The target was an anti-sigma factor antagonist from Actinomycetes.

Target sequence: MSETTERPLRPGGLAIRSGAVGSLVLVRLSGALDLATADDLADVLDTQLRTGRDIVLDCTGLDFMAVVGMSLMLGTHRAARAKGRRLIVVTGGNRAVLRPLSVTRVDVLLHLAASIDDACAELSGLAPGSRG

Starting antibody Fv, numbered sequentially along each chain: VH: EVQLQQSGPELVQPGASVKISCKTSGYTFTDYDIHWVKQSHGKSLEWIGGINPEDGDTSYKQSFKDKATLTVDKSSSTAYMELNSLTSEDSAVYYCATSRFDYWGQGTLVTVSA VL: DILLTQSPAILSVSPGERVSFSCRASQSVSPVLHWFQQRINGSPRLLIEYVIFSESGIPSRFSGSGSGTDFTLTINSVESEDIADYYCQQTYLTPYTFGSGTKLEIK

Computed backbone of the complex, before any changes:
Amino acid sequence: MSETTERPLRPGGLAIRSGAVGSLVLVRLSGALDLATADDLADVLDTQLRTGRDIVLDCTGLDFMAVVGMSLMLGTHRAARAKGRRLIVVTGGNRAVLRPLSVTRVDVLLHLAASIDDACAELSGLAPGSRG
Amino acid sequence: EVQLQQSGPELVQPGASVKISCKTSGYTFTDYDIHWVKQSHGKSLEWIGGINPEDGDTSYKQSFKDKATLTVDKSSSTAYMELNSLTSEDSAVYYCATSRFDYWGQGTLVTVSA
Amino acid sequence: DILLTQSPAILSVSPGERVSFSCRASQSVSPVLHWFQQRINGSPRLLIEYVIFSESGIPSRFSGSGSGTDFTLTINSVESEDIADYYCQQTYLTPYTFGSGTKLEIK
Repeated sequence: MSETTERPLRPGGLAIRSGAVGSLVLVRLSGALDLATADDLADVLDTQLRTGRDIVLDCTGLDFMAVVGMSLMLGTHRAARAKGRRLIVVTGGNRAVLRPLSVTRVDVLLHLAASIDDACAELSGLAPGSRG
Repeated sequence: EVQLQQSGPELVQPGASVKISCKTSGYTFTDYDIHWVKQSHGKSLEWIGGINPEDGDTSYKQSFKDKATLTVDKSSSTAYMELNSLTSEDSAVYYCATSRFDYWGQGTLVTVSA
Repeated sequence: DILLTQSPAILSVSPGERVSFSCRASQSVSPVLHWFQQRINGSPRLLIEYVIFSESGIPSRFSGSGSGTDFTLTINSVESEDIADYYCQQTYLTPYTFGSGTKLEIK
């Protein structure tokens, strides 16, 4: 049985729910990812990187994402790749995330997915969209 | 508040067709797929298919491909399922649900009797 | 198609007892496994998404666990309002499938 941990970080602009399920970890965000909240997410991501799991970062609940959030995603992406692991960023149709990523072209540097389901299928070697 | 309101119960004869509506409100209709689920009396839930309301693209469970037709009307934020060539095996409650299955319609009872 | 097998078909417990519902998949679906409650004459209600994440408004007595092919929904202290049928669902591969269900009864 996998051990699961769900801990909301302190109140502020960002809520973080995370837990391991098998060989991957889901990190789910809501609120604002900015200078005031980025360190809280960085701490969670650093912890998960040390466990050696693939990371699925669900950004569909973000209302706002500043440049520091994109820098954190890129740094985590590179750190995961160095360990033979993946960071997949789930955006859905969330324009608060998609627009900054597109304008800065960070989207071509990250592995994006439309849903957690698609991200999990890709980690399992299934093509996106085979799930319907 | 997200709501899915289905059309009322249907009593129909074998061989007929029925079209069930699922009117949505409280969210942007084109943001999420609509799924349809069958529940026969005293039995489990069975996924029929889903439709992307932006472009009308559909996917179906194979056993329903010749039975069910899913459509949408963007202007009324309404999804439809048509069931054709009805038999007693089609008697069930039919649900619509949003793409995460987090919101469901109230169900539409279809009874097929001679 | 991915078969989800729920056991037992009926659980009969006293109020305040801890109860666990089992769902086994014919192949790995982790973590794309969800749990639903359906009260008599009601629509299904999403309880737990992605094995471990409770939906907003779900009482804390509900929790989920498992991975791979073996998943569990737990109610730590059953209340009378928990009388319902419980289903697992996978959305890992189409066609999406539901388990056969477990009926919870209160003695």

All structures and outcomes described here were computed predictions rather than measurements.

The first design, light-chain F53->Q, seemed in the prediction to bind the target far less strongly than the starting antibody, which remained the working design. In CDR-L2, F53 had rested against target strand residues R17, S18, L26 and R28. The glutamine variant could not be placed reliably, perhaps because a flexible amide was a poor substitute for a flat ring against the leucine and the arginine stems.

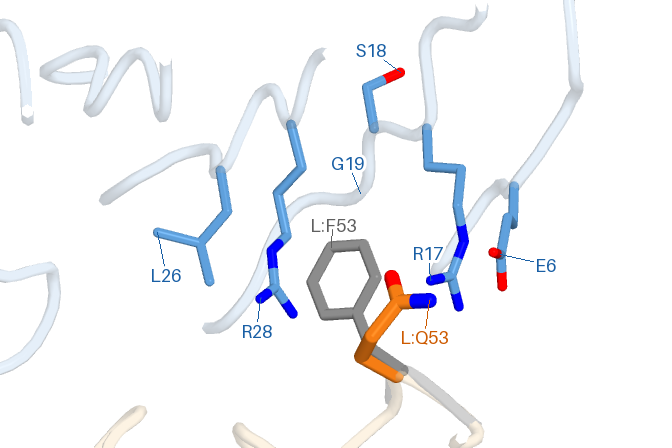
Light-chain F53->Q overlaid on the working design's pose near target R17, L26 and R28, with the old side chain gray, the new one orange and target residues blue. Each close-up shows one of several predicted models, with close polar atoms joined by dashes; the text follows the consensus of the predictions, so the two can differ.

The predicted effect of combining light-chain V32->N and F53->Y was a large reduction in binding. V32, in CDR-L1, had lain against D117 and C120 on a target helix. Both edits brought polar groups to nonpolar contact positions, but the variant had no dependable pose, and their contributions could not be separated.

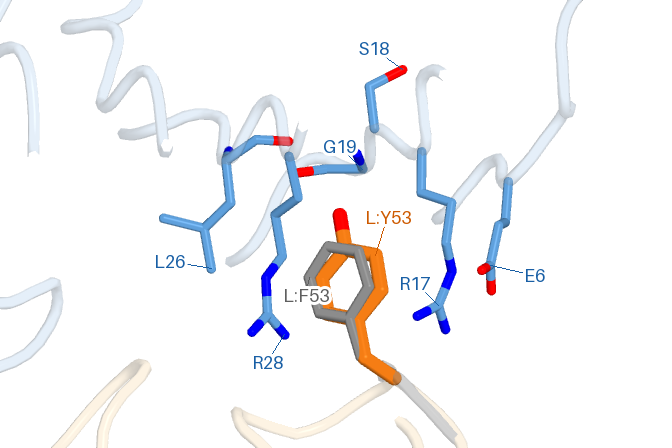
Light-chain F53->Y superimposed on the working design's pose, beside target R17, S18, L26 and R28.

With light-chain Y50->E, the computed affinity was greatly lowered relative to the working design. This CDR-L2 tyrosine had contacted target L26, R28, I116 and D117 and hydrogen-bonded to D117. No convincing complex emerged for glutamate, which plausibly both sacrificed the ring's packing and placed a negative charge beside the aspartate.

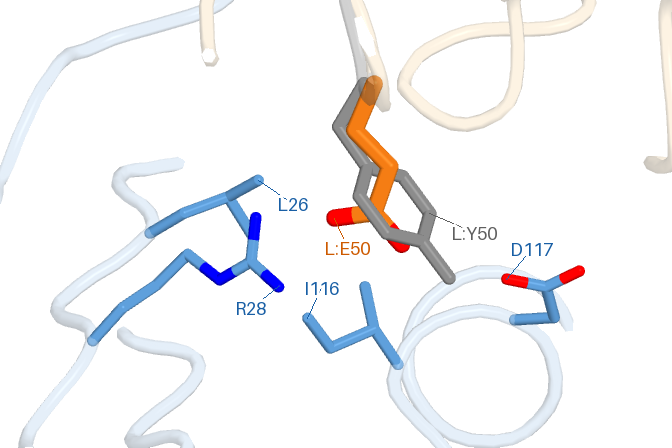
Light-chain Y50->E overlaid on the working design's pose, among target L26, R28, I116 and D117.

After light-chain Y96->P, the antibody was predicted to hold the target about as tightly as the working design, and the edit was not adopted. Y96, in CDR-L3, had only grazed target R131 and G132, and proline made no lasting contact, so there was apparently little to lose.

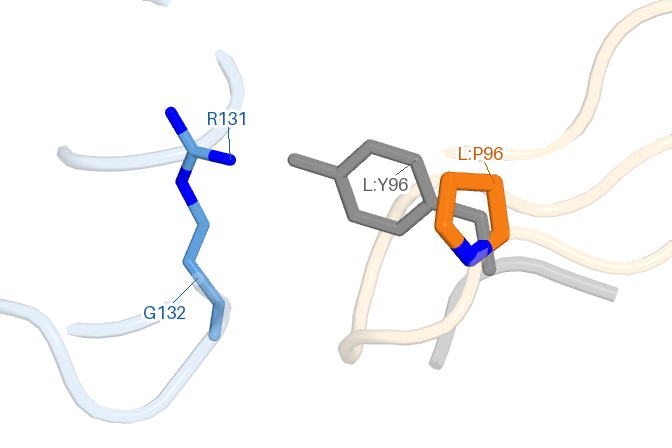
Light-chain Y96->P near target R131 and G132.

Light-chain F53->V was predicted to be highly detrimental to binding. The contacts of F53 with target R17, S18, L26 and R28 gave way to an uncertain binding geometry. Hydrophobicity alone thus appeared insufficient, as a short, branched valine probably could not span the surface covered by the ring.

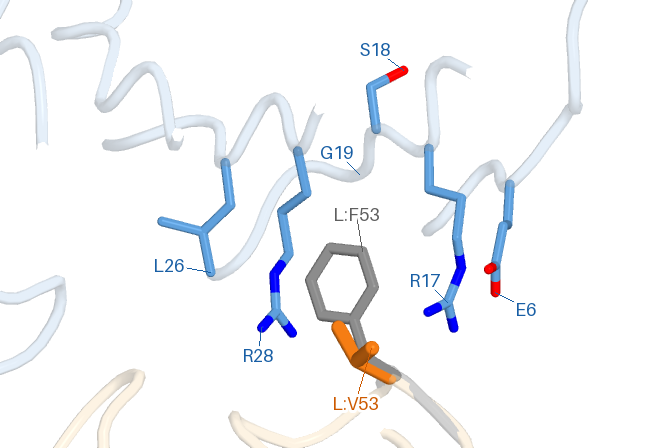
Light-chain F53->V superimposed on the working design's pose, facing target R17, S18, L26 and R28.

There was reason to expect that light-chain F53->W made binding weaker. Tryptophan kept the phenylalanine's partners and also reached target T4, but neighbouring light-chain S54 lost its backbone hydrogen bond to target R17. The penalty was milder than with glutamine or valine, suggesting that a ring suited the site but that the larger one disturbed the loop.

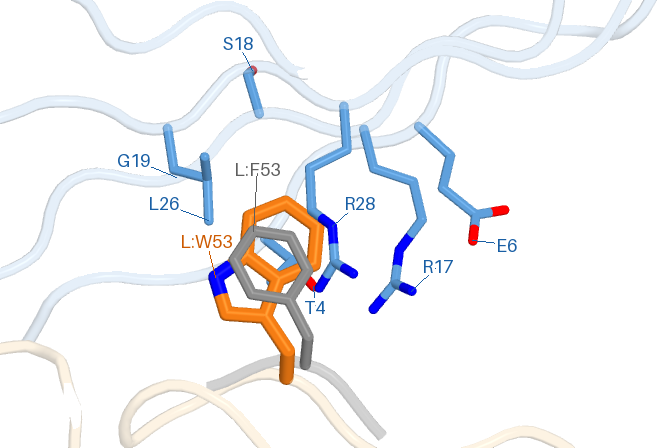
Light-chain F53->W with target T4, R17, S18, L26 and R28.

The light-chain Y50->R variant appeared, as modelled, to bind far less strongly than the working design. Arginine could in principle have paired with target D117, the tyrosine's hydrogen-bond partner, yet no reliable pose was found. Repulsion from target R28 and the loss of ring packing against L26 and I116 may have outweighed that attraction.

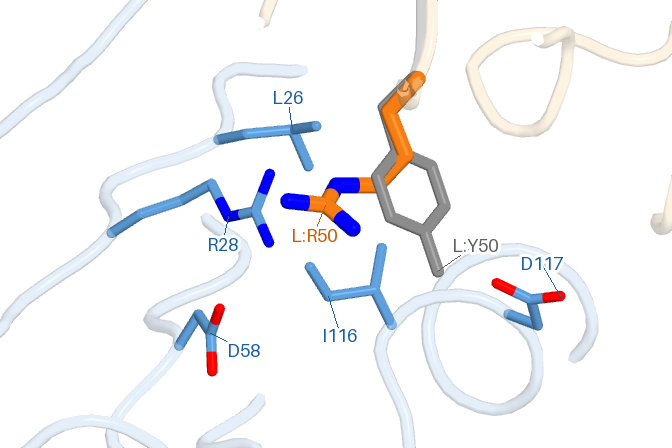
Light-chain Y50->R overlaid on the working design's pose, near target L26, R28, I116 and D117.

The computed effect of light-chain E49->M was a large reduction in binding. This framework glutamate had formed a salt bridge with target R28, whereas methionine found no stable partner. A new contact between light-chain P31 and target L26 did not compensate. The negative charge may have mattered especially because heavy-chain R100 also lay close to target R28.

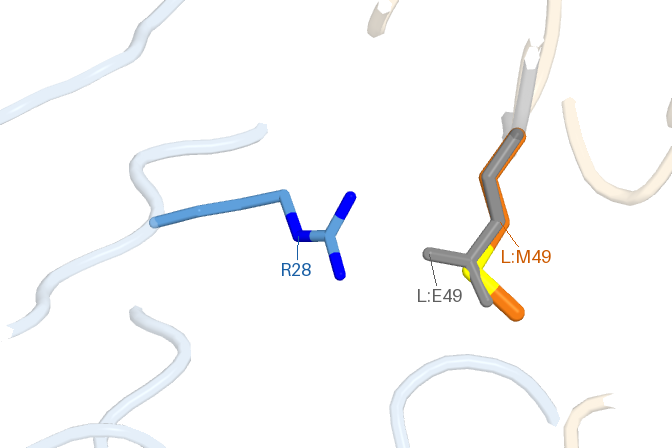
Light-chain E49->M beside target R28.

With light-chain Y92->L, the predicted affinity was greatly raised, and this variant became the working design. The CDR-L3 tyrosine had leaned on target L126 and made a backbone hydrogen bond to R131. Leucine lost that bond but kept L126 and added target helix residues C120 and A121. Its compact aliphatic side chain probably fitted this nonpolar patch better than the long phenol.

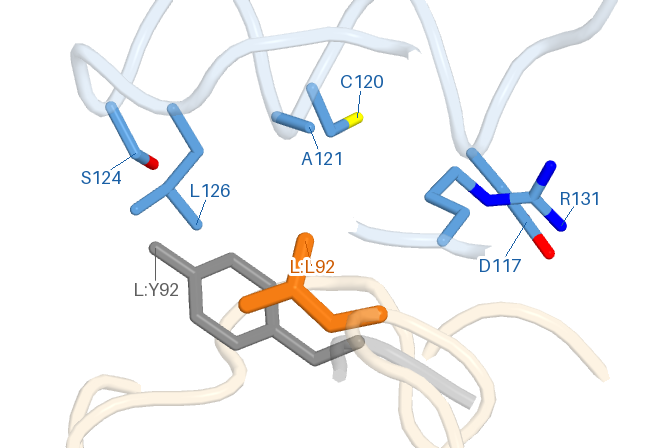
Light-chain Y92->L with target C120, A121, L126 and R131.

After light-chain E55->A and Y96->P together, the antibody was predicted to grip the target more tightly, and both edits joined the working design. Neither residue at CDR-L2 position 55 touched the target consistently. Y96 had hydrogen-bonded to target R131 in this background, and proline gave up that contact. The contacts therefore did not explain the gain, and since Y96->P had been tested alone only in a different background, neither edit could be credited.

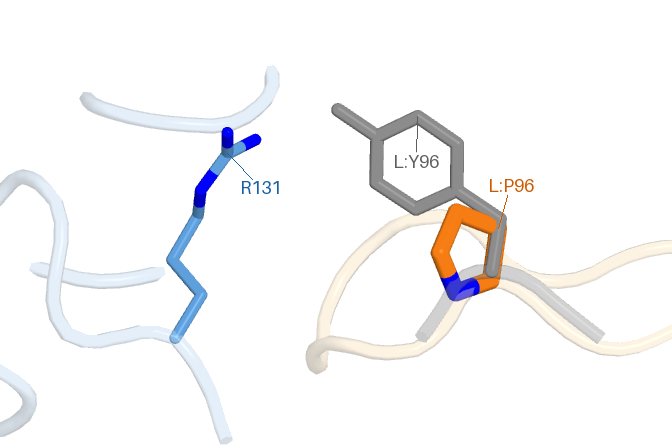
Light-chain Y96->P beside target R131.

Pairing light-chain E49->Y with S54->W was expected to be highly detrimental relative to the working design. Y49 lay against target R28 and hydrogen-bonded to it and to R17, but could not form the salt bridge. W54 merely brushed target T4 and R17, without the serine's backbone bond to R17. Elsewhere, light-chain Y50 came away from target R28, while light-chain T94 gained bonds to the target backbone at S130 and G132. The result was consistent with a need for negative charge at position 49, although either edit could have contributed.

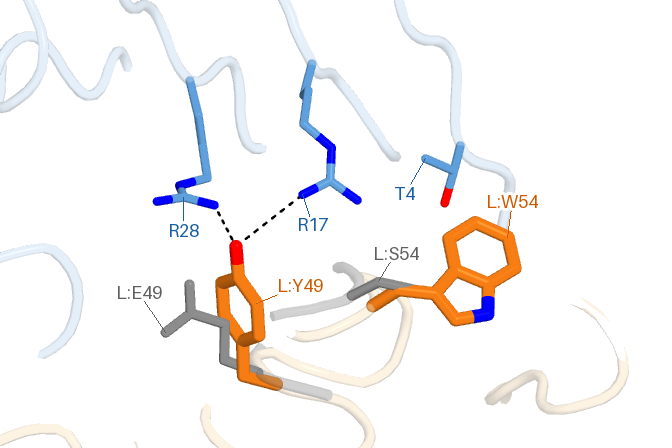
Light-chain E49->Y and S54->W with target T4, R17 and R28.

There were grounds to expect that light-chain Y50->F weakened binding. Phenylalanine still met target L26, R28 and I116, but lost both the packing and the hydrogen bond with D117. Because the loss was smaller than those seen earlier with charged replacements, the ring and its hydroxyl each seemed to contribute.

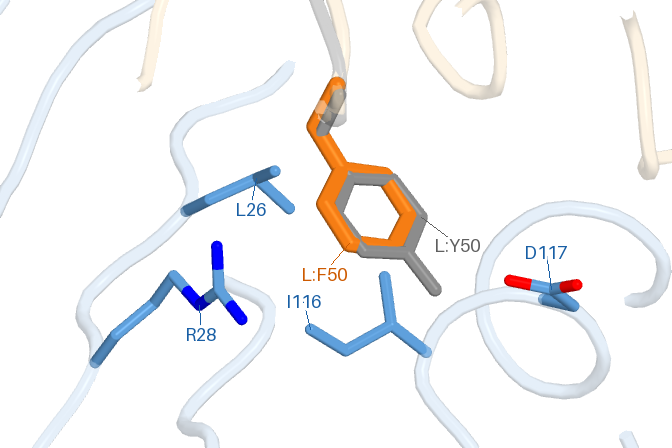
Light-chain Y50->F among target L26, R28, I116 and D117.

The design carrying light-chain P31->V and F53->H seemed, by prediction, to bind far less strongly than the working design. In CDR-L1, valine retained the proline's contacts with target V21 and L24 but not C120. Histidine stayed against target R17, L26 and R28 and hydrogen-bonded to R28, but lost S18. The other replacements of F53 made histidine a plausible cause, though its effect was not isolated.

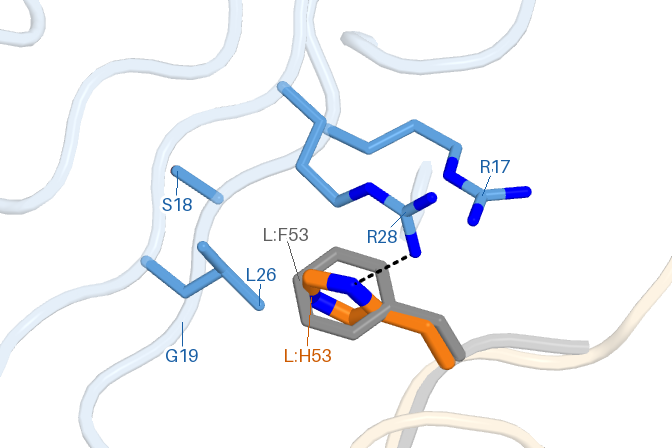
Light-chain F53->H facing target R17, S18, L26 and R28.

The modelled effect of light-chain P31->W, judged against the working design, was a large drop in binding. Tryptophan touched target V21, L24 and C120, as proline had, and extended to L26. More contact did not help, possibly because the bulky indole crowded a closely fitting part of the interface.

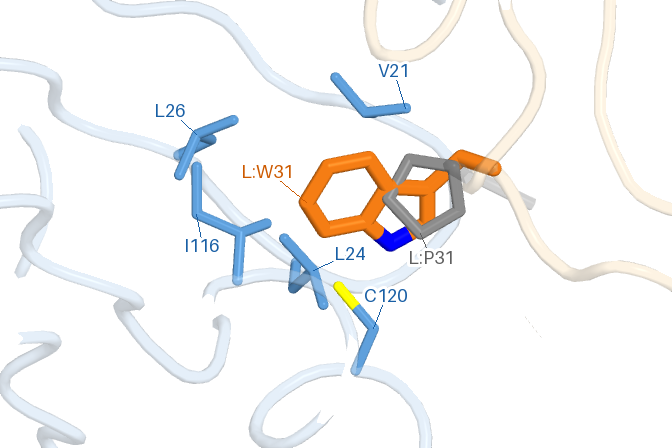
Light-chain P31->W among target V21, L24, L26 and C120.

With light-chain P31->A, the computed affinity was raised, and the edit entered the working design. Of the proline's partners, alanine kept only target V21, while light-chain T94 gained a hydrogen bond to the backbone of target G132. A small side chain, or release from proline's backbone constraint, may have let the loops settle more favourably.

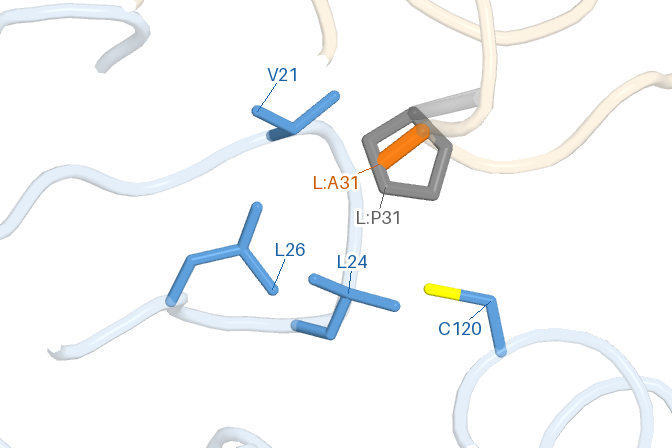
Light-chain P31->A near target V21, L24, L26 and C120.

After light-chain T91->L and L92->R, the antibody was predicted to hold the target more loosely than the working design did. L91 only skimmed target D117, to which threonine had hydrogen-bonded. R92 kept target A121 and L126 and bonded to S124 and the backbone of L126 and A127, but left C120. Light-chain G66, L93 and T94 also lost interactions with target S2, L126 and R131, respectively. The new polar bonds apparently did not repay these losses, which could not be assigned to either edit alone.

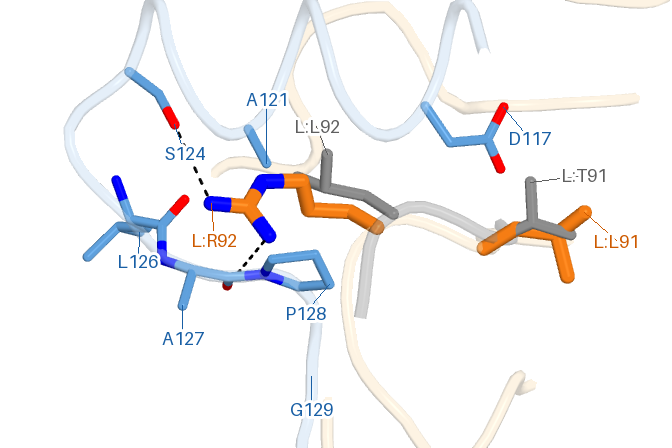
Light-chain T91->L and L92->R with target D117, A121, S124, L126 and A127.

Light-chain T91->G was predicted to be neutral for binding, and the working design kept threonine. Glycine lost the hydrogen bond to target D117 and made only glancing contact with D117, R131 and G132, while light-chain Y50 ceased to rest on target R28. The threonine's bond thus appeared dispensable, suggesting that the preceding design had suffered instead from bulk at position 91 or arginine at position 92.

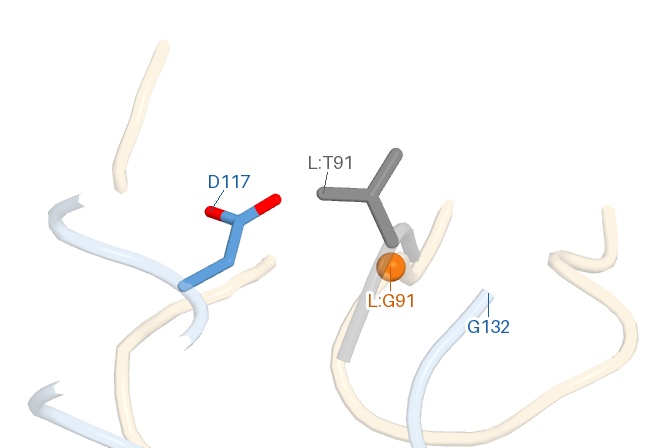
Light-chain T91->G near target D117 and G132.

The best design overall carried light-chain P31->A, E55->A, Y92->L and Y96->P. It was predicted to bind far better than the starting antibody, with a confidently modelled interface.

Final sequence: VH: EVQLQQSGPELVQPGASVKISCKTSGYTFTDYDIHWVKQSHGKSLEWIGGINPEDGDTSYKQSFKDKATLTVDKSSSTAYMELNSLTSEDSAVYYCATSRFDYWGQGTLVTVSA VL: DILLTQSPAILSVSPGERVSFSCRASQSVSAVLHWFQQRINGSPRLLIEYVIFSASGIPSRFSGSGSGTDFTLTINSVESEDIADYYCQQTLLTPPTFGSGTKLEIK

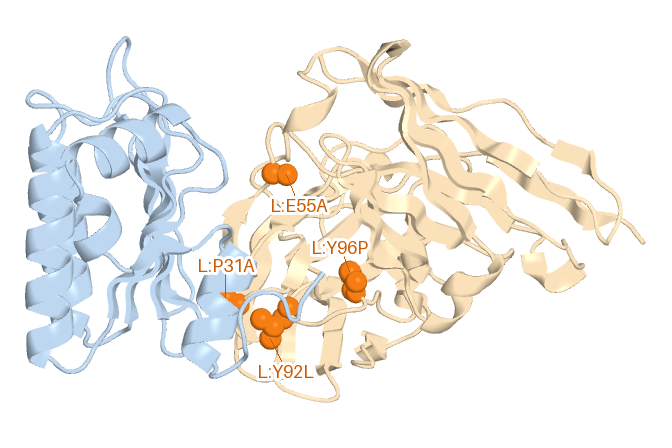
The final complex, with the target pale blue, the antibody pale orange and side chains that differ from the start as orange spheres.

Taken together, the predictions favoured an interface carried by the light chain. Around target R28, they preferred an acidic residue at light-chain position 49 for the salt bridge, tyrosine at 50 to cover target L26 and I116 while bonding to D117, and phenylalanine at 53 to lie across the strands, beside the backbone bond from light-chain S54 to target R17. They also favoured leucine at light-chain position 92 against target C120, A121 and L126, and a small residue at light-chain position 31 against target V21. Light-chain A55 and P96 were supported only as a pair, and position 91 tolerated glycine. In the same chain, the predictions argued against neutralising position 49, placing a charge at 50, making 53 smaller, larger or more polar, and adding bulk at 31, even where a replacement touched more of the target.